# A nanobody against a Spirosoma transcription-repair coupling factor

The target is transcription-repair coupling factor from Spirosoma, possibly a single domain of it, and the binder is a 125-residue nanobody.

Target: MFVHTVFFWLRHPESQDDHQALRAGLEGLKSITDITTAYVGTPAETRRPVIDHSYDFALTLVFADKAAHDAYQVHPGHLAFVDKCSHLWERVQIYDAVS

Starting nanobody: QVQLQESGGGTVQPGGSLKLSCSAAPEPGTEIAAMGWFRQAPGQEREFVAGILWDTGRPYYADSVKGRFTISRDNAMNAVYLQMNSVKAEDTAVYYCAALVYITRGGRYLIYLYWGQGTQVTVSS

Predicted structure:
Amino acid sequence: MFVHTVFFWLRHPESQDDHQALRAGLEGLKSITDITTAYVGTPAETRRPVIDHSYDFALTLVFADKAAHDAYQVHPGHLAFVDKCSHLWERVQIYDAVS
Amino acid sequence: QVQLQESGGGTVQPGGSLKLSCSAAPEPGTEIAAMGWFRQAPGQEREFVAGILWDTGRPYYADSVKGRFTISRDNAMNAVYLQMNSVKAEDTAVYYCAALVYITRGGRYLIYLYWGQGTQVTVSS
């Protein structure tokens, strides 16, 4: 399995419209057939010092392998998402893991 | 930030060939993750044609162009190419180069998609 996890920080975290737009874009990614499992989330109600809750959205995508992940990266749905939504974020952080 | 320059568009007969080129000029702190080609015919949505991962050179194609078009890259020149063979009337469109990039700014990362200006391909007798 290849697990692609992305954290997003909005440029305007106070904007309800921007929250809604990014959520809609992220939910739209779930239709891409290369993805085995997808979750879109916001920071959970946890507050221990080790927990970073400063991001606005978390995206977790599970792929069968690296080849499926790589196909996703150039998939028209992913490129359209970046084109439509990249103006919304000020920071992105990616973690890729294999199992 | 990246500037994209497309070239190679023009008129071609059905069954003919044409090669498109796109050069990228990334600024410091910008890394190309993938490049590709999209096209837009009049009255249609922009559609994916082909993409290539920058690190591996692995190509990906829309079903409508598989076996007829070939995407390739030159890492040293920061260029991507689209070899269009056996062209058909439905290949008539403006072809756009696109670059998926990661930008490092102040120890933080951003992801963007950049577009070229477009180059016209016309398939006519």

All structures and effects here are a model's predictions, plausible but untested by experiment. Residues are numbered sequentially along each chain, not by an antibody scheme.

The site combines a helical face of the target, including D70, V74, P76, L79, V82 and D83, with a strand running from W89 to Q93. The nanobody's CDR2 and framework rest on the helical face, while CDR3 reaches both regions. Each mutant is made from, and compared with, the best design so far, called the reference.

## 1. A34→Y + L53→I + Y112→V

In the binder, A34 of CDR1 grazes target V74, L53 of CDR2 packs on target D70 and V74, and Y112 of CDR3 lies against target S86. Predicted affinity falls sharply. Y34 reaches target V74 and L79, I53 keeps the leucine's partners, and V112 only brushes target V82. Binder I111 loses its backbone hydrogen bond to target W89, so one of the substitutions may displace CDR3.

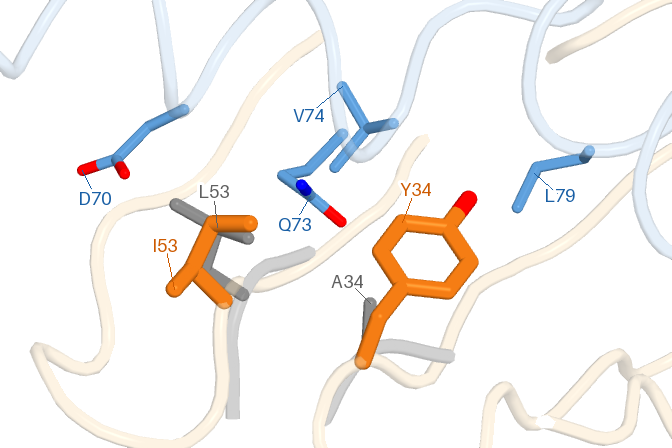
L53→I and A34→Y near target D70, Q73, V74 and L79, with old side chains gray, new ones orange and target residues blue. These views use one predicted model apiece and draw its polar contacts as dashes; only those that persist from model to model count as bonds in the text.

## 2. Y60→H + Y112→Q + L113→Y

Y60 in CDR2 covers target D70, A71 and V74 and hydrogen-bonds to the A71 backbone. In CDR3, Y112 meets target S86, and L113 meets L79, V82 and D83. The result is a large predicted loss. The model cannot place this mutant reliably, leaving no contacts to interpret.

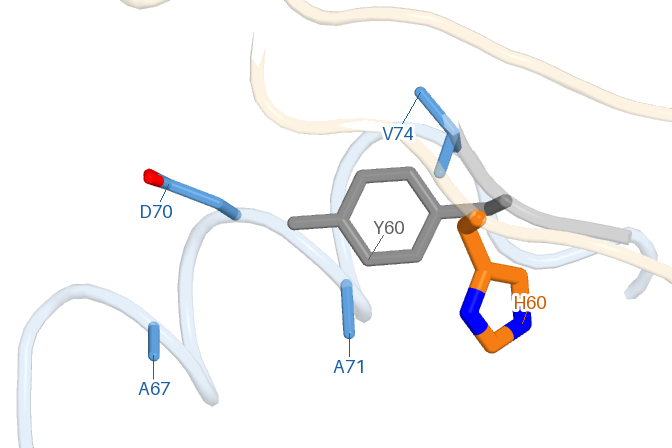
Y60→H beside target A67, D70, A71 and V74.

## 3. Y109→R

Y109 in CDR3 makes a backbone-to-backbone hydrogen bond with target V92. The mutant underperforms in silico. That bond survives, so the contacts offer no explanation. Added positive charge may be unwelcome where binder R108 already approaches target R91.

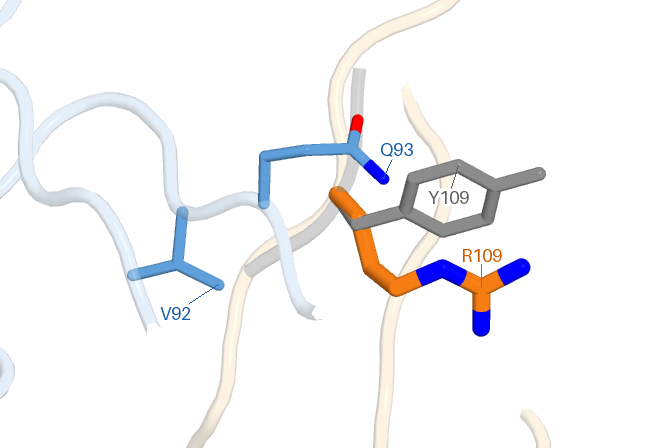
Y109→R beside target V92 and Q93.

## 4. Y60→L + L100→M + Y109→A

Y60 lies over target D70, A71 and V74, L100 of CDR3 packs on target L79 and V82, and Y109 pairs with target V92. Predicted affinity holds steady, and the reference stays. L60 gives up the hydrogen bond to target A71 and touches V74 and H75, while M100 meets target H78 and L79. A109 retains the strand pairing, which uses only main-chain atoms.

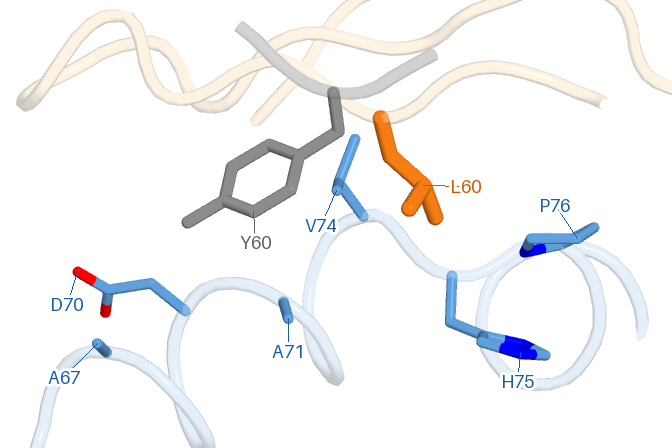
Y60→L with target A67, D70, A71, V74, H75 and P76.

## 5. A34→Y + L100→F + Y102→L

A34 lightly touches target V74, L100 sits on target L79 and V82, and Y102 in CDR3 skims target Q73 and I94. A steep predicted loss follows, with no dependable binding geometry. Two new aromatic rings might crowd the helical face. Both mutants with Y34 have fared badly, though neither isolates it.

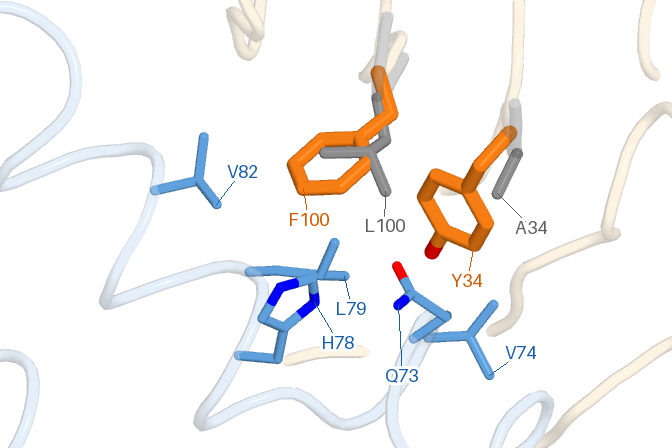
L100→F and A34→Y with target Q73, V74, H78, L79 and V82.

## 6. Y112→A

The ring of Y112 rests on target S86. This mutant outperforms the starting design in silico and becomes the reference. A112 hardly reaches target V82 and S86, binder Y60 shifts from target A71 toward H75 and P76, and binder R108 loses its salt bridge to target E90. Removing the bulky ring may let the nanobody settle more comfortably. The earlier valine and glutamine were also smaller than tyrosine, but came with other substitutions.

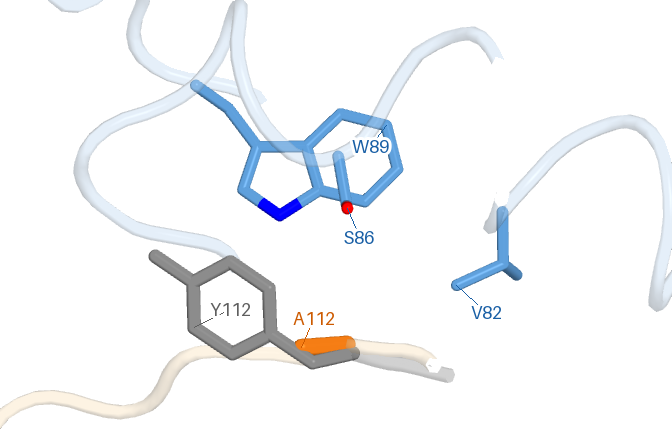
Y112→A near target V82, S86 and W89.

## 7. R58→K + P59→G + Y109→F

In CDR2, R58 packs on target A67 and A71 and hydrogen-bonds to the A67 backbone, while P59 has no stable partner. Y109 pairs with target V92. Predicted affinity rises, and all three substitutions enter the reference. Neither K58 nor G59 holds a contact, and F109 preserves the pairing. Binder Y60 returns to target A71, and binder L113 regains target V82. Glycine may relax CDR2, but the credit cannot be divided.

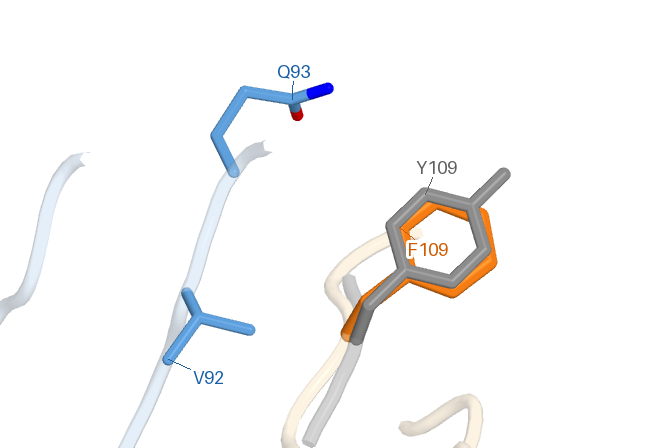
Y109→F beside target V92 and Q93.

## 8. I52→S + R105→K + R108→K

I52 in CDR2 grazes target V74. In CDR3, R105 has no lasting contact, and R108 lies against the like-charged target R91. The combination brings a predicted loss. K108 forms a salt bridge with target E90, while S52 and K105 have no steady partners. Since both lysines conserve charge, the polar serine is a plausible culprit, perhaps weakening support for CDR2.

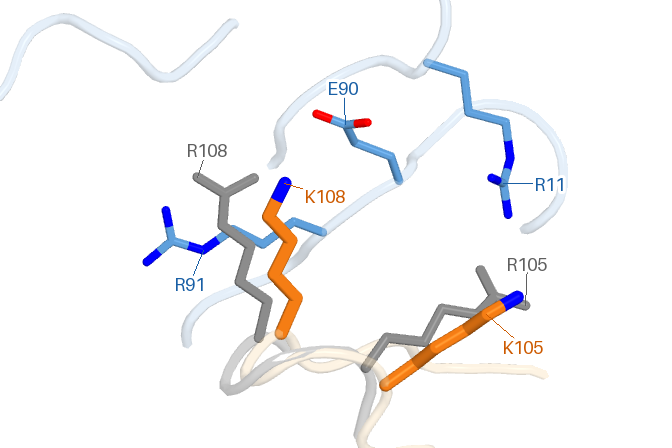
R108→K and R105→K with target R11, E90 and R91.

## 9. A34→V + Y102→D + R108→K

A34 just reaches target V74, Y102 brushes target Q73 and I94, and R108 rests on target R91. A predicted gain makes this mutant the reference. V34 now packs on target V74, a natural hydrophobic pairing. D102 has no steady contact, and K108 stays by target R91. Binder I111 exchanges target V82 and V92 for packing on W89. Filling the gap at position 34 may help, though no substitution is tested alone.

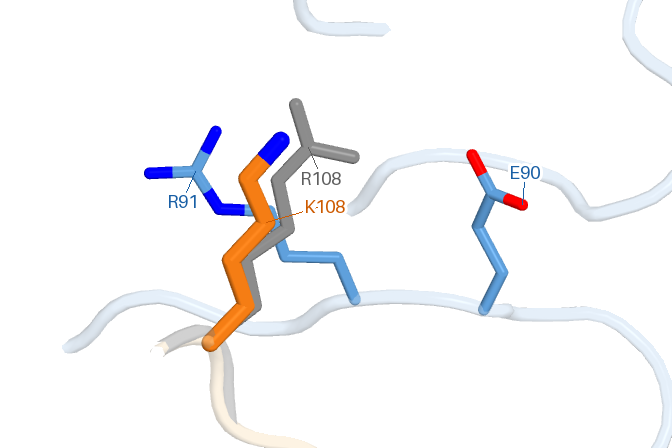
R108→K beside target E90 and R91.

## 10. I111→V

I111 in CDR3 packs on target W89 and binds it through a backbone hydrogen bond. Predicted affinity is essentially unchanged, so isoleucine stays. V111 keeps the bond and packs on target V82 and V92 instead, apparently an even trade of hydrophobic contacts.

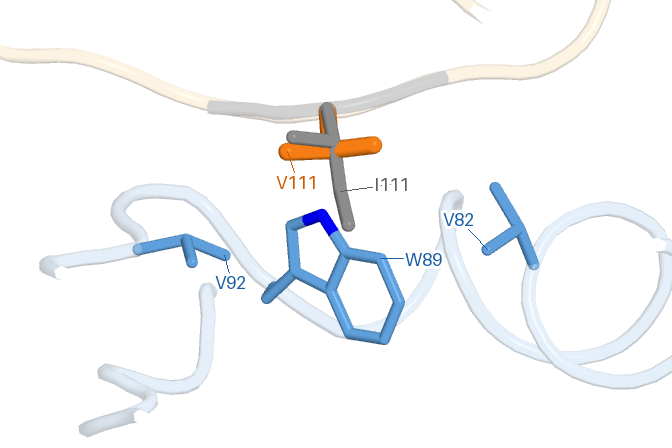
I111→V among target V82, W89 and V92.

## 11. V34→F

V34 sits against target V74. With phenylalanine, predicted affinity falls. The ring extends to target L79, but binder L100 loses its own contact there. An aromatic side chain seems to compete for occupied space, consistent with both Y34 mutants.

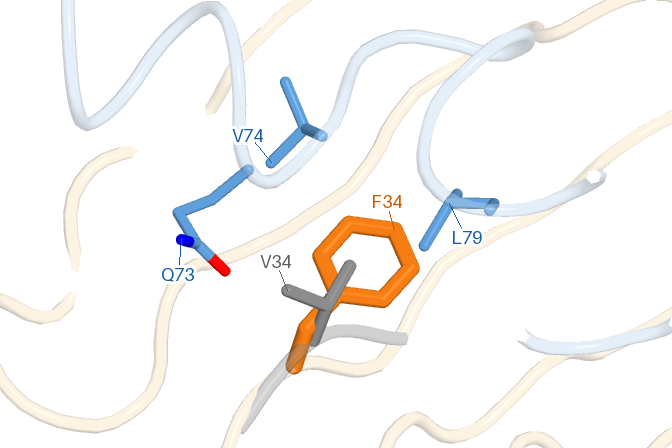
V34→F near target Q73, V74 and L79.

## 12. T56→S + Y60→V + I111→L

T56 in CDR2 skims target K66 and D70, Y60 covers target A71 and V74, and I111 lies on target W89. The mutant underperforms the reference in silico. S56 has no stable contact, V60 retains only target V74, and L111 keeps target W89 while adding V82. Thinner CDR2 coverage of the helical face may be responsible.

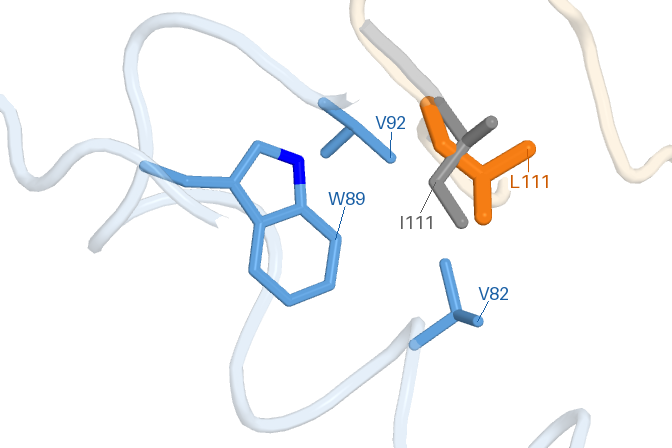
I111→L among target V82, W89 and V92.

## 13. Y60→W + F109→Y + L113→R

Y60 contacts target A71 and V74, F109 pairs with target V92, and L113 packs on target L79 and D83. The predicted loss is large. W60 shifts to target V74 and P76, and Y109 keeps the pairing. R113 forms a salt bridge with target D83 but leaves L79. The charge pair may compensate poorly for lost hydrophobic packing, although the larger tryptophan could also be costly.

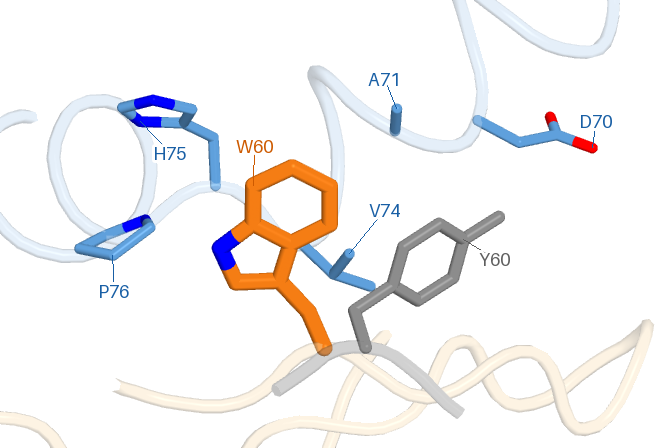
Y60→W with target D70, A71, V74, H75 and P76.

## 14. R105→T + K108→R + F109→P

R105 and K108 lie near the like charges of target R11 and R91, respectively, and F109 pairs with target V92. The mutant matches the reference in silico and is not adopted. T105 makes no steady contact, R108 forms a salt bridge with target E90, and P109 keeps the backbone bond. Proline has no amide hydrogen, so its carbonyl presumably accepts that bond.

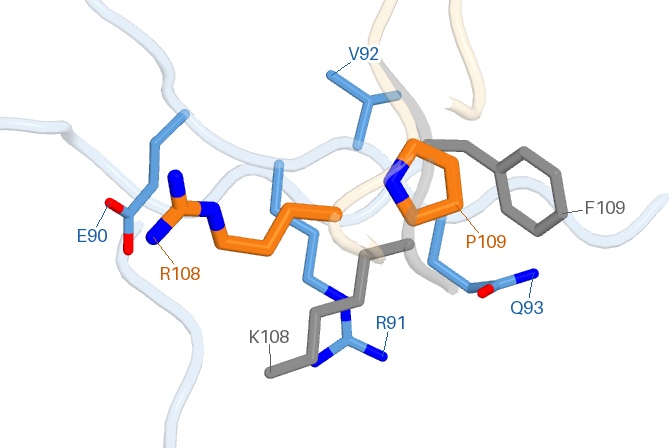
F109→P and K108→R along target E90, R91, V92 and Q93.

## 15. R105→D + F109→Y + L110→M

R105 is close to target R11, F109 bonds to target V92, and L110 in CDR3 packs on target E90. Predicted affinity barely moves, leaving the reference in place. Y109 and M110 preserve their contacts, D105 finds no partner, and binder K108 gains a salt bridge to target E90. Solvent may screen these charges enough to make better pairing worth little.

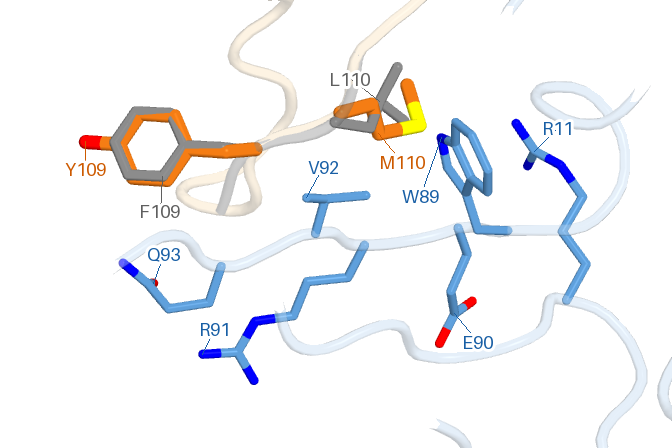
L110→M and F109→Y with target R11, W89, E90, R91, V92 and Q93.

## 16. L53→F + K108→A + L110→V

L53 rests on target D70 and V74, K108 on target R91, and L110 on target E90. Predicted affinity falls. F53 adds target Q73, A108 still touches R91, and V110 adds W89, while binder I111 shifts its packing from target W89 to V82 and V92. These contacts do not clearly explain the loss.

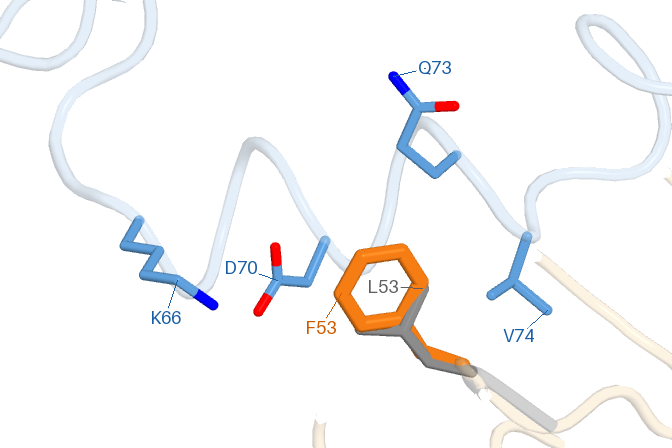
L53→F near target K66, D70, Q73 and V74.

## 17. L100→R

L100 packs on target L79 and V82. There is no appreciable predicted gain or loss, and leucine is retained. R100 keeps both contacts, adds target H78 and hydrogen-bonds to the side chain and backbone of target Q73. Its aliphatic stem probably stands in for leucine, while the new bonds may only repay the cost of desolvating its charge.

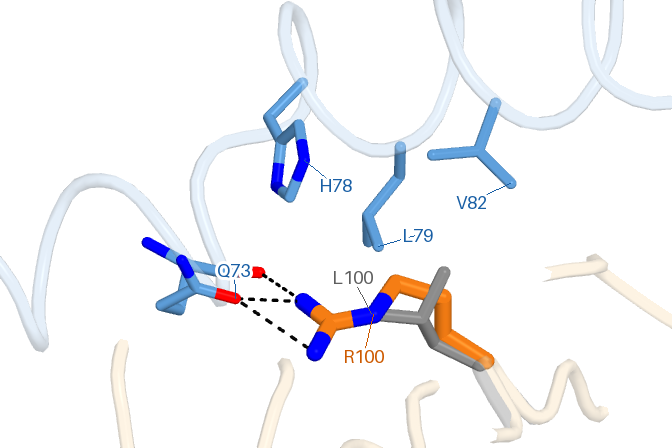
L100→R among target Q73, H78, L79 and V82.

## The resulting design

Mutant 9 is the best overall, carrying A34→V + R58→K + P59→G + Y102→D + R108→K + Y109→F + Y112→A. It far outperforms the starting nanobody in silico, and its interface is modelled with confidence.

Final nanobody: QVQLQESGGGTVQPGGSLKLSCSAAPEPGTEIAVMGWFRQAPGQEREFVAGILWDTGKGYYADSVKGRFTISRDNAMNAVYLQMNSVKAEDTAVYYCAALVDITRGGKFLIALYWGQGTQVTVSS

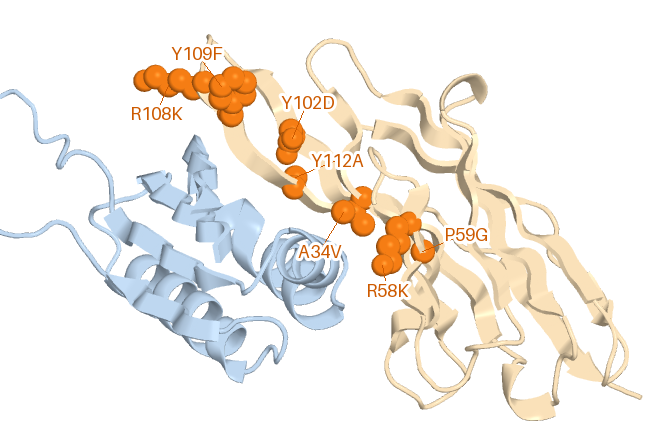
The final complex, with the target pale blue, the binder pale orange and side chains that differ from the start as orange spheres.

## What this target favors

On the helical face, the predictions favor well-fitted hydrophobic side chains. Binder V34, L53 and Y60 surround target V74, while L100 and L113 cover target L79. The framework, never varied, adds F38 on target L79, F48 on P76 and a hydrogen bond from W115 to D83. Position 100 also accepts arginine, and alanine is preferred to tyrosine at 112.

Along the strand, the binder's backbone bonds to target V92 from position 109 and to target W89 from position 111. Position 109 appears to tolerate varied uncharged residues, and 111 takes isoleucine or valine. Binder L110 and K108 rest on target E90 and R91.

The predictions argue against aromatics at 34 and arginine at 109. Less certainly, since these were changed only in combination, they discourage serine at 52 and replacing L113. Added salt bridges and hydrogen bonds bring no dependable predicted gain, so side-chain fit is the better guide.